An aspartate in a loop of polyprenol-phosphate mannosyltransferase is the landmark of this site, surrounded by framework, CDR1 and CDR3 residues of a nanobody binder. None of the binders here has been made or assayed, and both structures and binding effects are predictions.

Target sequence: MRSVVVLPTYNEAANIDRFLRKVRKAAPTTDILVVDDDSPDGTGALTEELADELGRISLLPRPGKRGLGSAYRDGFAKVLADDYDVIITMDADLSHDPDRIPDLLELIANGADLAIGSRYVTGGGTTDWPVRRQLLSKWGNAYTRTILGVAPRDCTGGYRAYRADKLAAIDPTSTEAEGYAFMTELVRRLTEHGAVIEETPIIFRDRTAGKSKMSGRIIVESMILVTGWGVGDRFRRLTGRRKQQ

Starting nanobody: EVQLVESGGGVVQPGRSLRLSCAASGFTLSDYIMHWVRQAPGKGLEWIGNINDSGRTYYNPSLKSLVTISRDDSTNTLYLQMNSLRAEDTAIYYCARQDPDYSGYHDGGDPFDYWGKGTLVTVSS

Predicted starting complex, target first:
């Protein structure tokens, strides 16, 4: 089973060395595609040196920061043109423990079409979040899950393994969302395509001690988009007009 | 109070070598990722290289053969050794600090939380 990590980076010089070494140790045969947005802190240069040392690492340079969804779309376009069986998404900042990669791959090997590293199943969680942040995240995720009618308990988290043929089938490069809405858009499309979605527990490490990582504008735009999808889906069900995507 | 003070700049002839220093106070250098960045007249910022908290160094590929970054933890001082200087190496040279917990896609903003005031290097015959 041939797998690749698609890894968006911008200013990850503090993390990329340790991150790539941990992935290589946890998943010795998994390729890594680093999608770097012309990082001013030298992330691209570090990646090239680490690629020479560790092997099975390539760099897709982009001309500047264009958003997380945009980086994933470019990375997906590149890796879906190849013969990978599994495509993995994760954050480069060690918030996602690379030691869980084998667990995600095992779920796919056992029949899942999407494996999610989940904060909200038994054994999952987060570190160092204030109670207010934990409640906001849980409520936002619960709202999203309810309005979209999707099964996974963690439908917004970014630590995932996708069966490549199922990911390709939902046309992921046609998505327009950014941030967590991008991740949720993929779950929505896979659910509508009848994908088998499984979860495995992860502990998410918040290295910024609960500081907000997204602008308020991006959060509001994401919730509007998610609400629009949910209302539109329900309207189509009531009228018998179901649009396949 | 976190401070970074560069020194060692000046006028130097082409082909010569120069060592810049960055004296740090208010924090321990080895707890952070330390960078050298330069700005030539009329140009944008150019990343030179860094030394991470484990002591590994990484360099801009275009400069790798000409520069060496080191630090002395006993004096809390960062160094940039530059060799075979050319006229195009004329620039203001800055040291900059990066929090090892920083992530650009999630945190946004400037990756460097503190900058020195810079030291001018002029390569001229």

Numbering is sequential along each chain and follows no antibody scheme. The landmark is target Asp41, met by binder His35, Trp47, Gln98, Pro111 and Phe112. CDR2 faces the target helices bearing Asp17 and Glu49, while CDR3 reaches toward target Tyr10, Lys65 and Arg207.

## N52Y/G108D

Binder Asn52 in CDR2 only grazes target Asp17, and Gly108 in CDR3 has no consistent partner. Of the starting design and this mutant, the better predicted binder is the mutant, which becomes the working design.

Tyr52 rests against target Ala13 and hydrogen-bonds to its backbone, while Asp108 forms a salt bridge with target Lys65. Both underused positions gain partners, so either could explain the improvement.

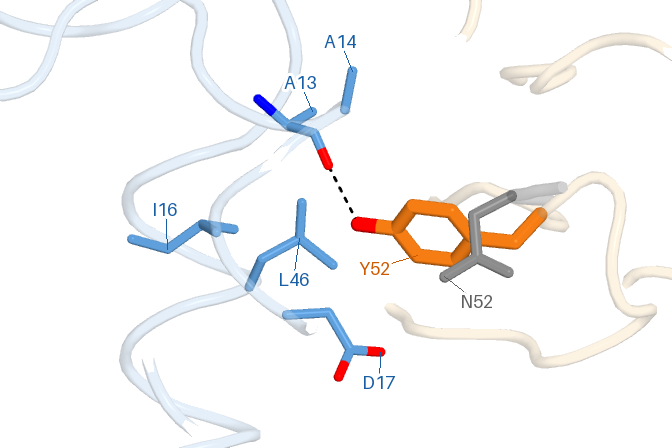
N52Y near target Ala13 and Asp17, with the old side chain gray, the new one orange and target residues blue. Here and below, any dashes link polar atoms that lie close in one sampled model; the text counts only contacts that most of the models share.

## Y52L

Leucine replaces the new Tyr52, giving up its hydrogen bond to target Ala13. In the computational screen, Y52L is predicted to strengthen binding, and it is carried forward.

Leu52 lies against target Asp17. Elsewhere, binder Arg56 settles against target Arg21, and the backbone of binder Pro100 bonds to target Arg207. A compact hydrophobic side chain may seat the binder better than a ring does.

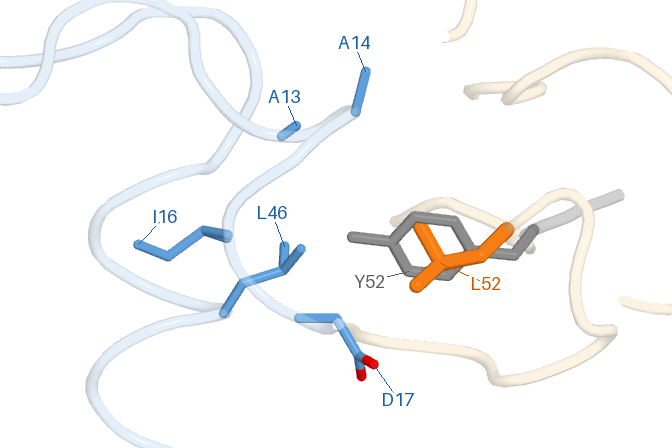
Y52L beside target Ala13, Ala14 and Asp17.

## H35K/S103Y

Binder His35 in CDR1 touches target Asp41, and Ser103 in CDR3 hydrogen-bonds to target Glu12. The mutant shows far poorer predicted binding and is dropped.

No reliable bound pose emerges. Lysine might seem a natural partner for aspartate, but its effect cannot be separated from that of the bulky tyrosine.

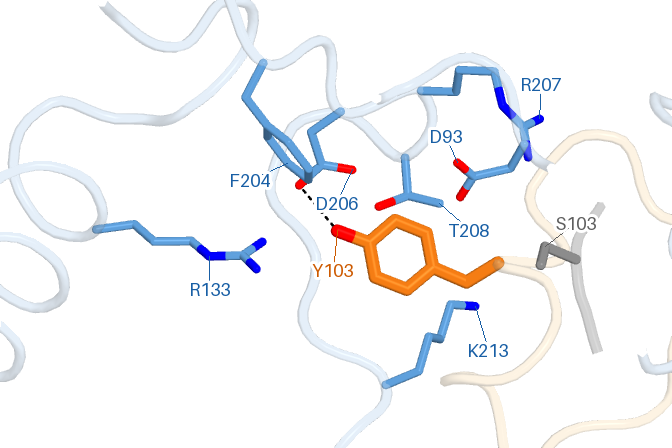
S103Y with target Asp93, Arg207 and Lys213.

## G104K

Binder Gly104 in CDR3 uses its backbone to hydrogen-bond with target Lys65 and the backbones of Tyr10 and Asn11. The lysine mutant is predicted to bind much worse, so glycine stays.

Lys104 only brushes those residues and target Glu12. Such close backbone pairing probably leaves no room for a side chain, or needs a conformation that only glycine adopts easily.

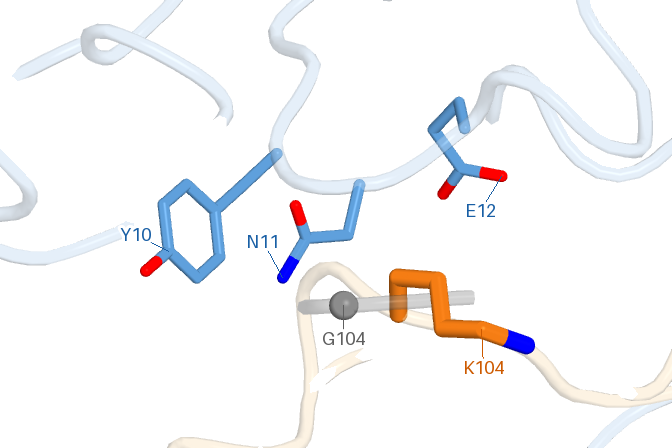
G104K beside target Tyr10, Asn11 and Glu12.

## G104Q/Y105E

This pair changes Gly104 along with binder Tyr105, which lies against target Pro8, Thr9, Tyr10, Gly67 and Leu68 and hydrogen-bonds to Asp37. Predicted affinity falls sharply relative to the working design, which stands.

The mutant cannot be placed with confidence. Disturbed backbone pairing and a charge in a partly hydrophobic pocket are both plausible causes.

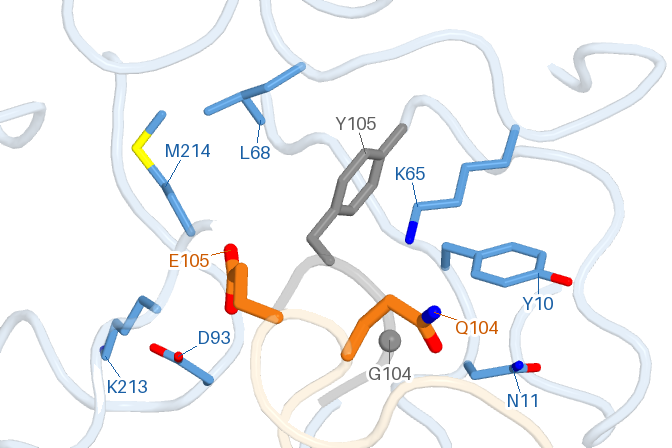
G104Q/Y105E laid onto the earlier design's pose, near target Tyr10, Asn11 and Leu68.

## I33L/S103D

Binder Ile33 in CDR1 contacts target Ala14, while Ser103 bonds to target Glu12. Between this mutant and the working design, the predictions favor the working design by a wide margin.

Leu33 touches target Ala13 and Ala14. Asp103 pairs with target Arg207 and meets Lys213, but also sits near the acidic Glu12 and Asp93. Repulsion may outweigh the new salt bridge, though neither mutation is isolated.

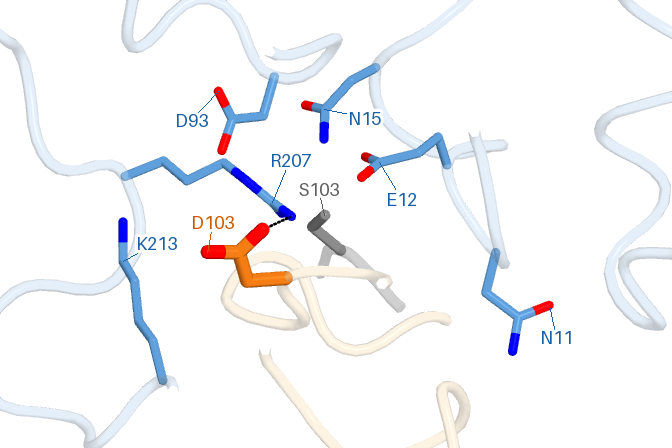
S103D among target Glu12, Asp93, Arg207 and Lys213.

## Y58F/S103Y

Binder Tyr58 in CDR2 hydrogen-bonds to target Asp17 and covers Leu46, Glu49 and Leu50; Ser103 holds target Glu12. The screen predicts that this pair greatly weakens binding, and it is set aside.

Phe58 keeps its other neighbors but, lacking a hydroxyl, loses Asp17. Tyr103 turns to target Arg207 and Thr208, and binder Gly104 loses its bond to target Tyr10. New contacts elsewhere apparently fail to compensate, and either mutation could be responsible.

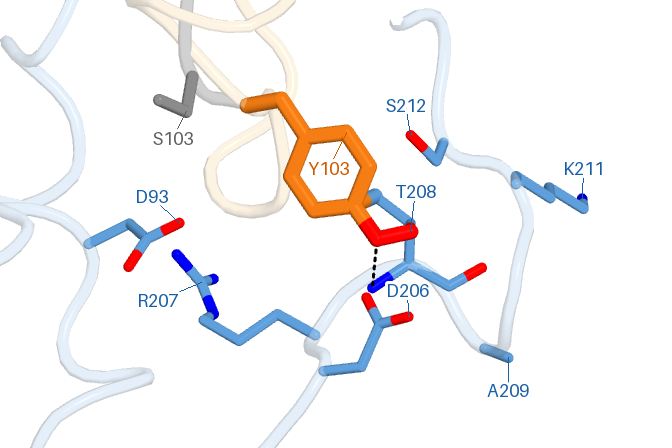
S103Y near target Arg207 and Thr208.

## H106Y

Binder His106 in CDR3 hydrogen-bonds to target Asp93 and touches Lys213. The mutant shows essentially unchanged binding in the model, and the working design keeps histidine.

Tyr106 contacts target Met214 instead, perhaps an even trade of polar for hydrophobic contact.

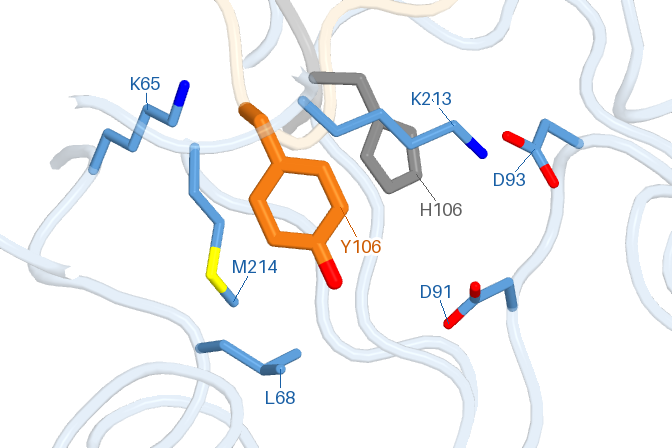
H106Y with target Asp93, Lys213 and Met214.

## P100D

Binder Pro100 in CDR3 bonds through its backbone to target Arg207. The aspartate mutant is expected to bind far worse and is not kept.

Asp100 retains that bond but forms no salt bridge. Other contacts loosen, including the backbone bond from binder Tyr102 to target Asn15. Proline's rigidity may help hold CDR3 in shape.

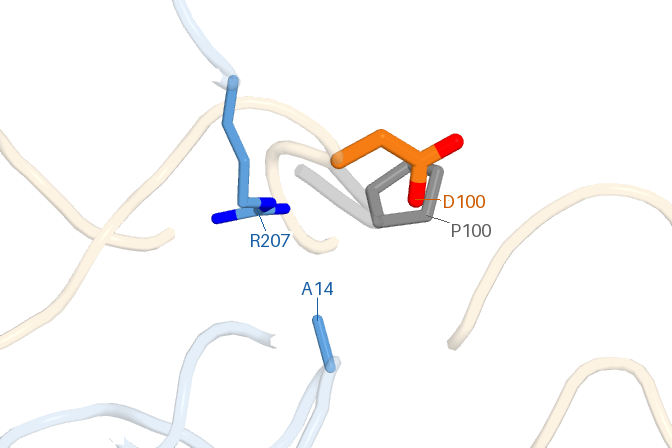
P100D with target Ala14 and Arg207.

## I33Y/L52Y

Binder Ile33 and Leu52 rest on target Ala14 and Asp17, respectively. With tyrosine at both positions, computed affinity decreases steeply, leaving the working design unchanged.

Both rings keep those partners, and Tyr52 again bonds to target Ala13. However, binder His35 loses target Asp41, and binder Gly104 loses its bond to target Tyr10. The added bulk may displace the binder. Tyr52 has already fared worse than leucine, but the share due to Tyr33 is unknown.

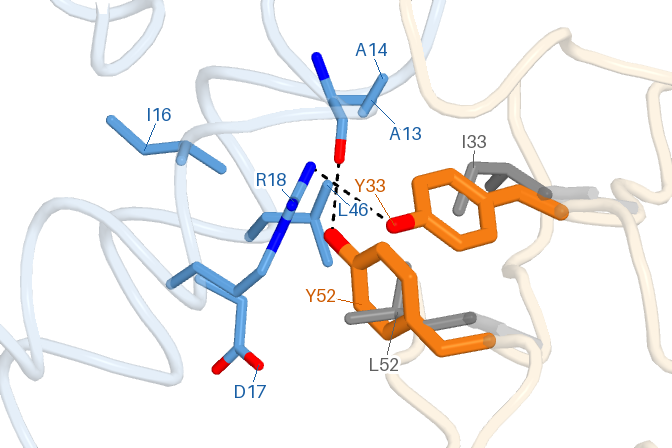
I33Y/L52Y near target Ala13, Ala14 and Asp17.

## Y105I/H106Y

Binder Tyr105 fills the pocket by target Pro8 and Leu68 and bonds to Asp37, while His106 meets target Asp93 and Lys213. Of the two designs, the mutant is the better predicted binder, and it becomes the working design.

Ile105 stays against target Pro8, Thr9 and Leu68, and its backbone now hydrogen-bonds to Tyr10 and Lys65. Tyr106 spreads across target Leu68, Lys213 and Met214. The smaller isoleucine may let the backbone draw closer. Since H106Y alone is neutral, the gain likely comes from Y105I or from the two acting together.

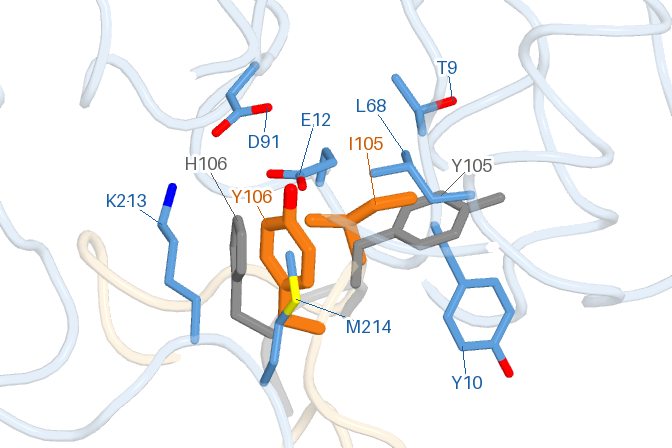
Y105I/H106Y among target Tyr10, Leu68, Lys213 and Met214.

## R56K

Binder Arg56 in CDR2 forms salt bridges with target Asp17 and Glu53 while touching the like-charged Arg21. The screen predicts about the same binding with lysine, and arginine is retained.

Lys56 keeps Glu53 and remains near Arg21 but loses Asp17. A new salt bridge between binder Asp107 and target Lys211 may offset that loss.

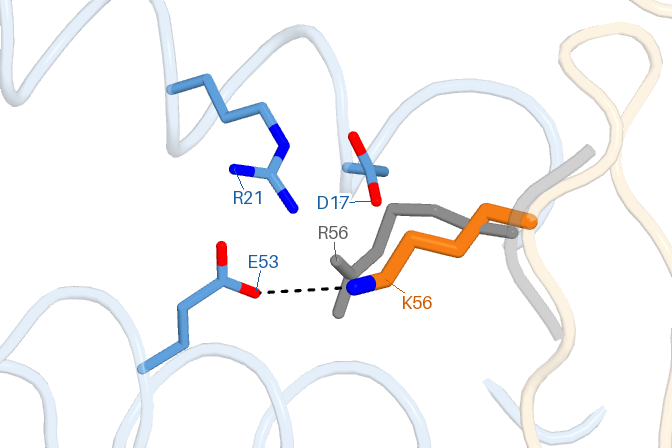
R56K with target Asp17, Arg21 and Glu53.

## Y58K

Here lysine replaces binder Tyr58, which bonds to target Asp17 and lies across Leu46, Glu49 and Leu50. The mutant shows much poorer predicted binding and is discarded.

There is no dependable pose to interpret. Despite the acids nearby, a flexible positive side chain probably cannot replace the ring's fit against the leucines.

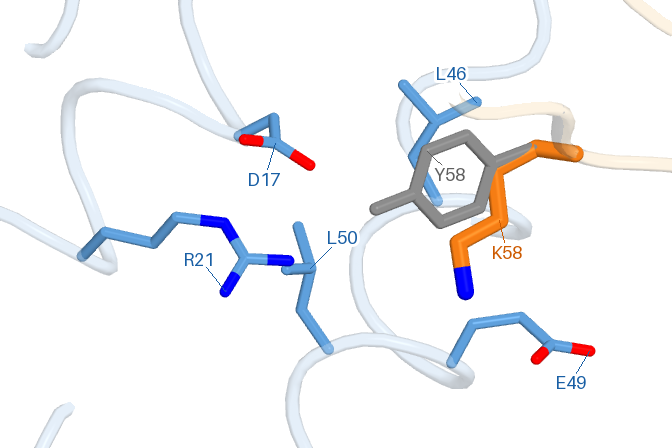
Y58K laid onto the earlier design's pose, near target Asp17, Leu46, Glu49 and Leu50.

## G104V

Valine adds a branched side chain at binder Gly104, whose backbone still engages target Tyr10, Asn11 and Lys65. This mutant is predicted to bind far worse, and glycine remains.

Its bound position is uncertain, but the result resembles that for lysine, suggesting that the trouble is having a side chain at all.

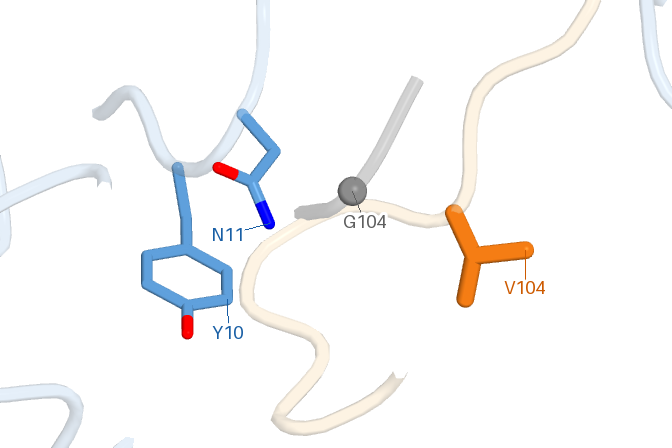
G104V laid onto the earlier design's pose, beside target Tyr10 and Asn11.

## S103L

Binder Ser103 hydrogen-bonds to target Glu12 and touches Asp93. With leucine there, predicted affinity drops far below that of the working design, so serine stays.

Leu103 contacts target Thr208 instead, while binder His35 and Leu52 lose target Asp41 and Asp17, respectively. This lone mutation shows that position 103 matters in the model. Together with the tyrosine and aspartate mutants, it suggests a need for a small, neutral hydrogen-bonding residue.

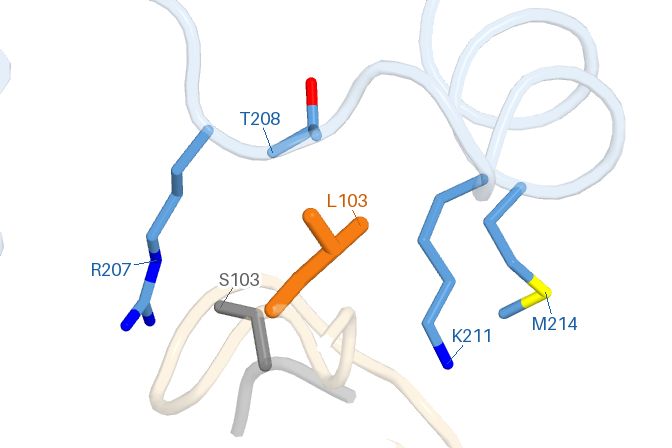
S103L with the old binder laid onto the new pose, near target Arg207 and Thr208.

## What the target wants

The best design overall carries N52L/Y105I/H106Y/G108D. It is predicted to bind far better than the starting nanobody, and its interface is modelled with confidence.

Final nanobody: EVQLVESGGGVVQPGRSLRLSCAASGFTLSDYIMHWVRQAPGKGLEWIGNILDSGRTYYNPSLKSLVTISRDDSTNTLYLQMNSLRAEDTAIYYCARQDPDYSGIYDDGDPFDYWGKGTLVTVSS

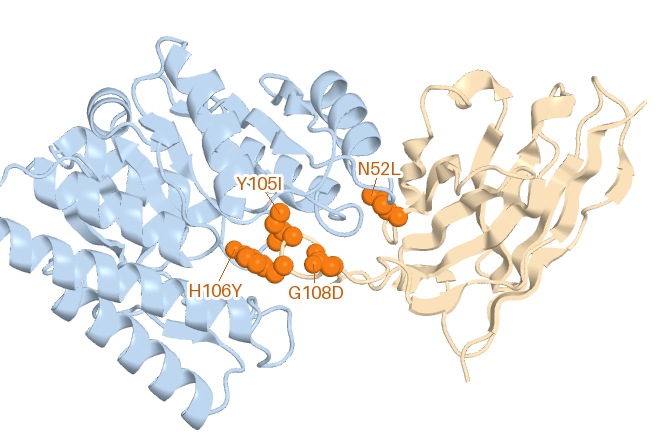
The final complex, with the target pale blue, the binder pale orange and side chains that differ from the start as orange spheres.

The predictions favor a CDR3 whose backbone lies closely against target Tyr10 and Asn11, with rigid Pro100, small polar Ser103 and glycine at 104. Hydrophobic Ile105 and aromatic Tyr106 together suit the surface around target Leu68. Binder Asp101 and Asp108 complement target Arg207 and Lys65, though neither is evaluated alone.

In CDR2, they favor leucine over tyrosine at 52, accept arginine or lysine at 56, and favor Tyr58, whose ring meets the target's leucines while its hydroxyl reaches Asp17. The best design also retains Ile33 and the largely aromatic cluster around target Asp41, most of which is unexplored.

The predictions argue against any side chain at 104, bulk at 103, and probably negative charge there too. They also discourage trading Pro100 or Tyr58 for a charged residue merely because the target offers an opposite charge nearby.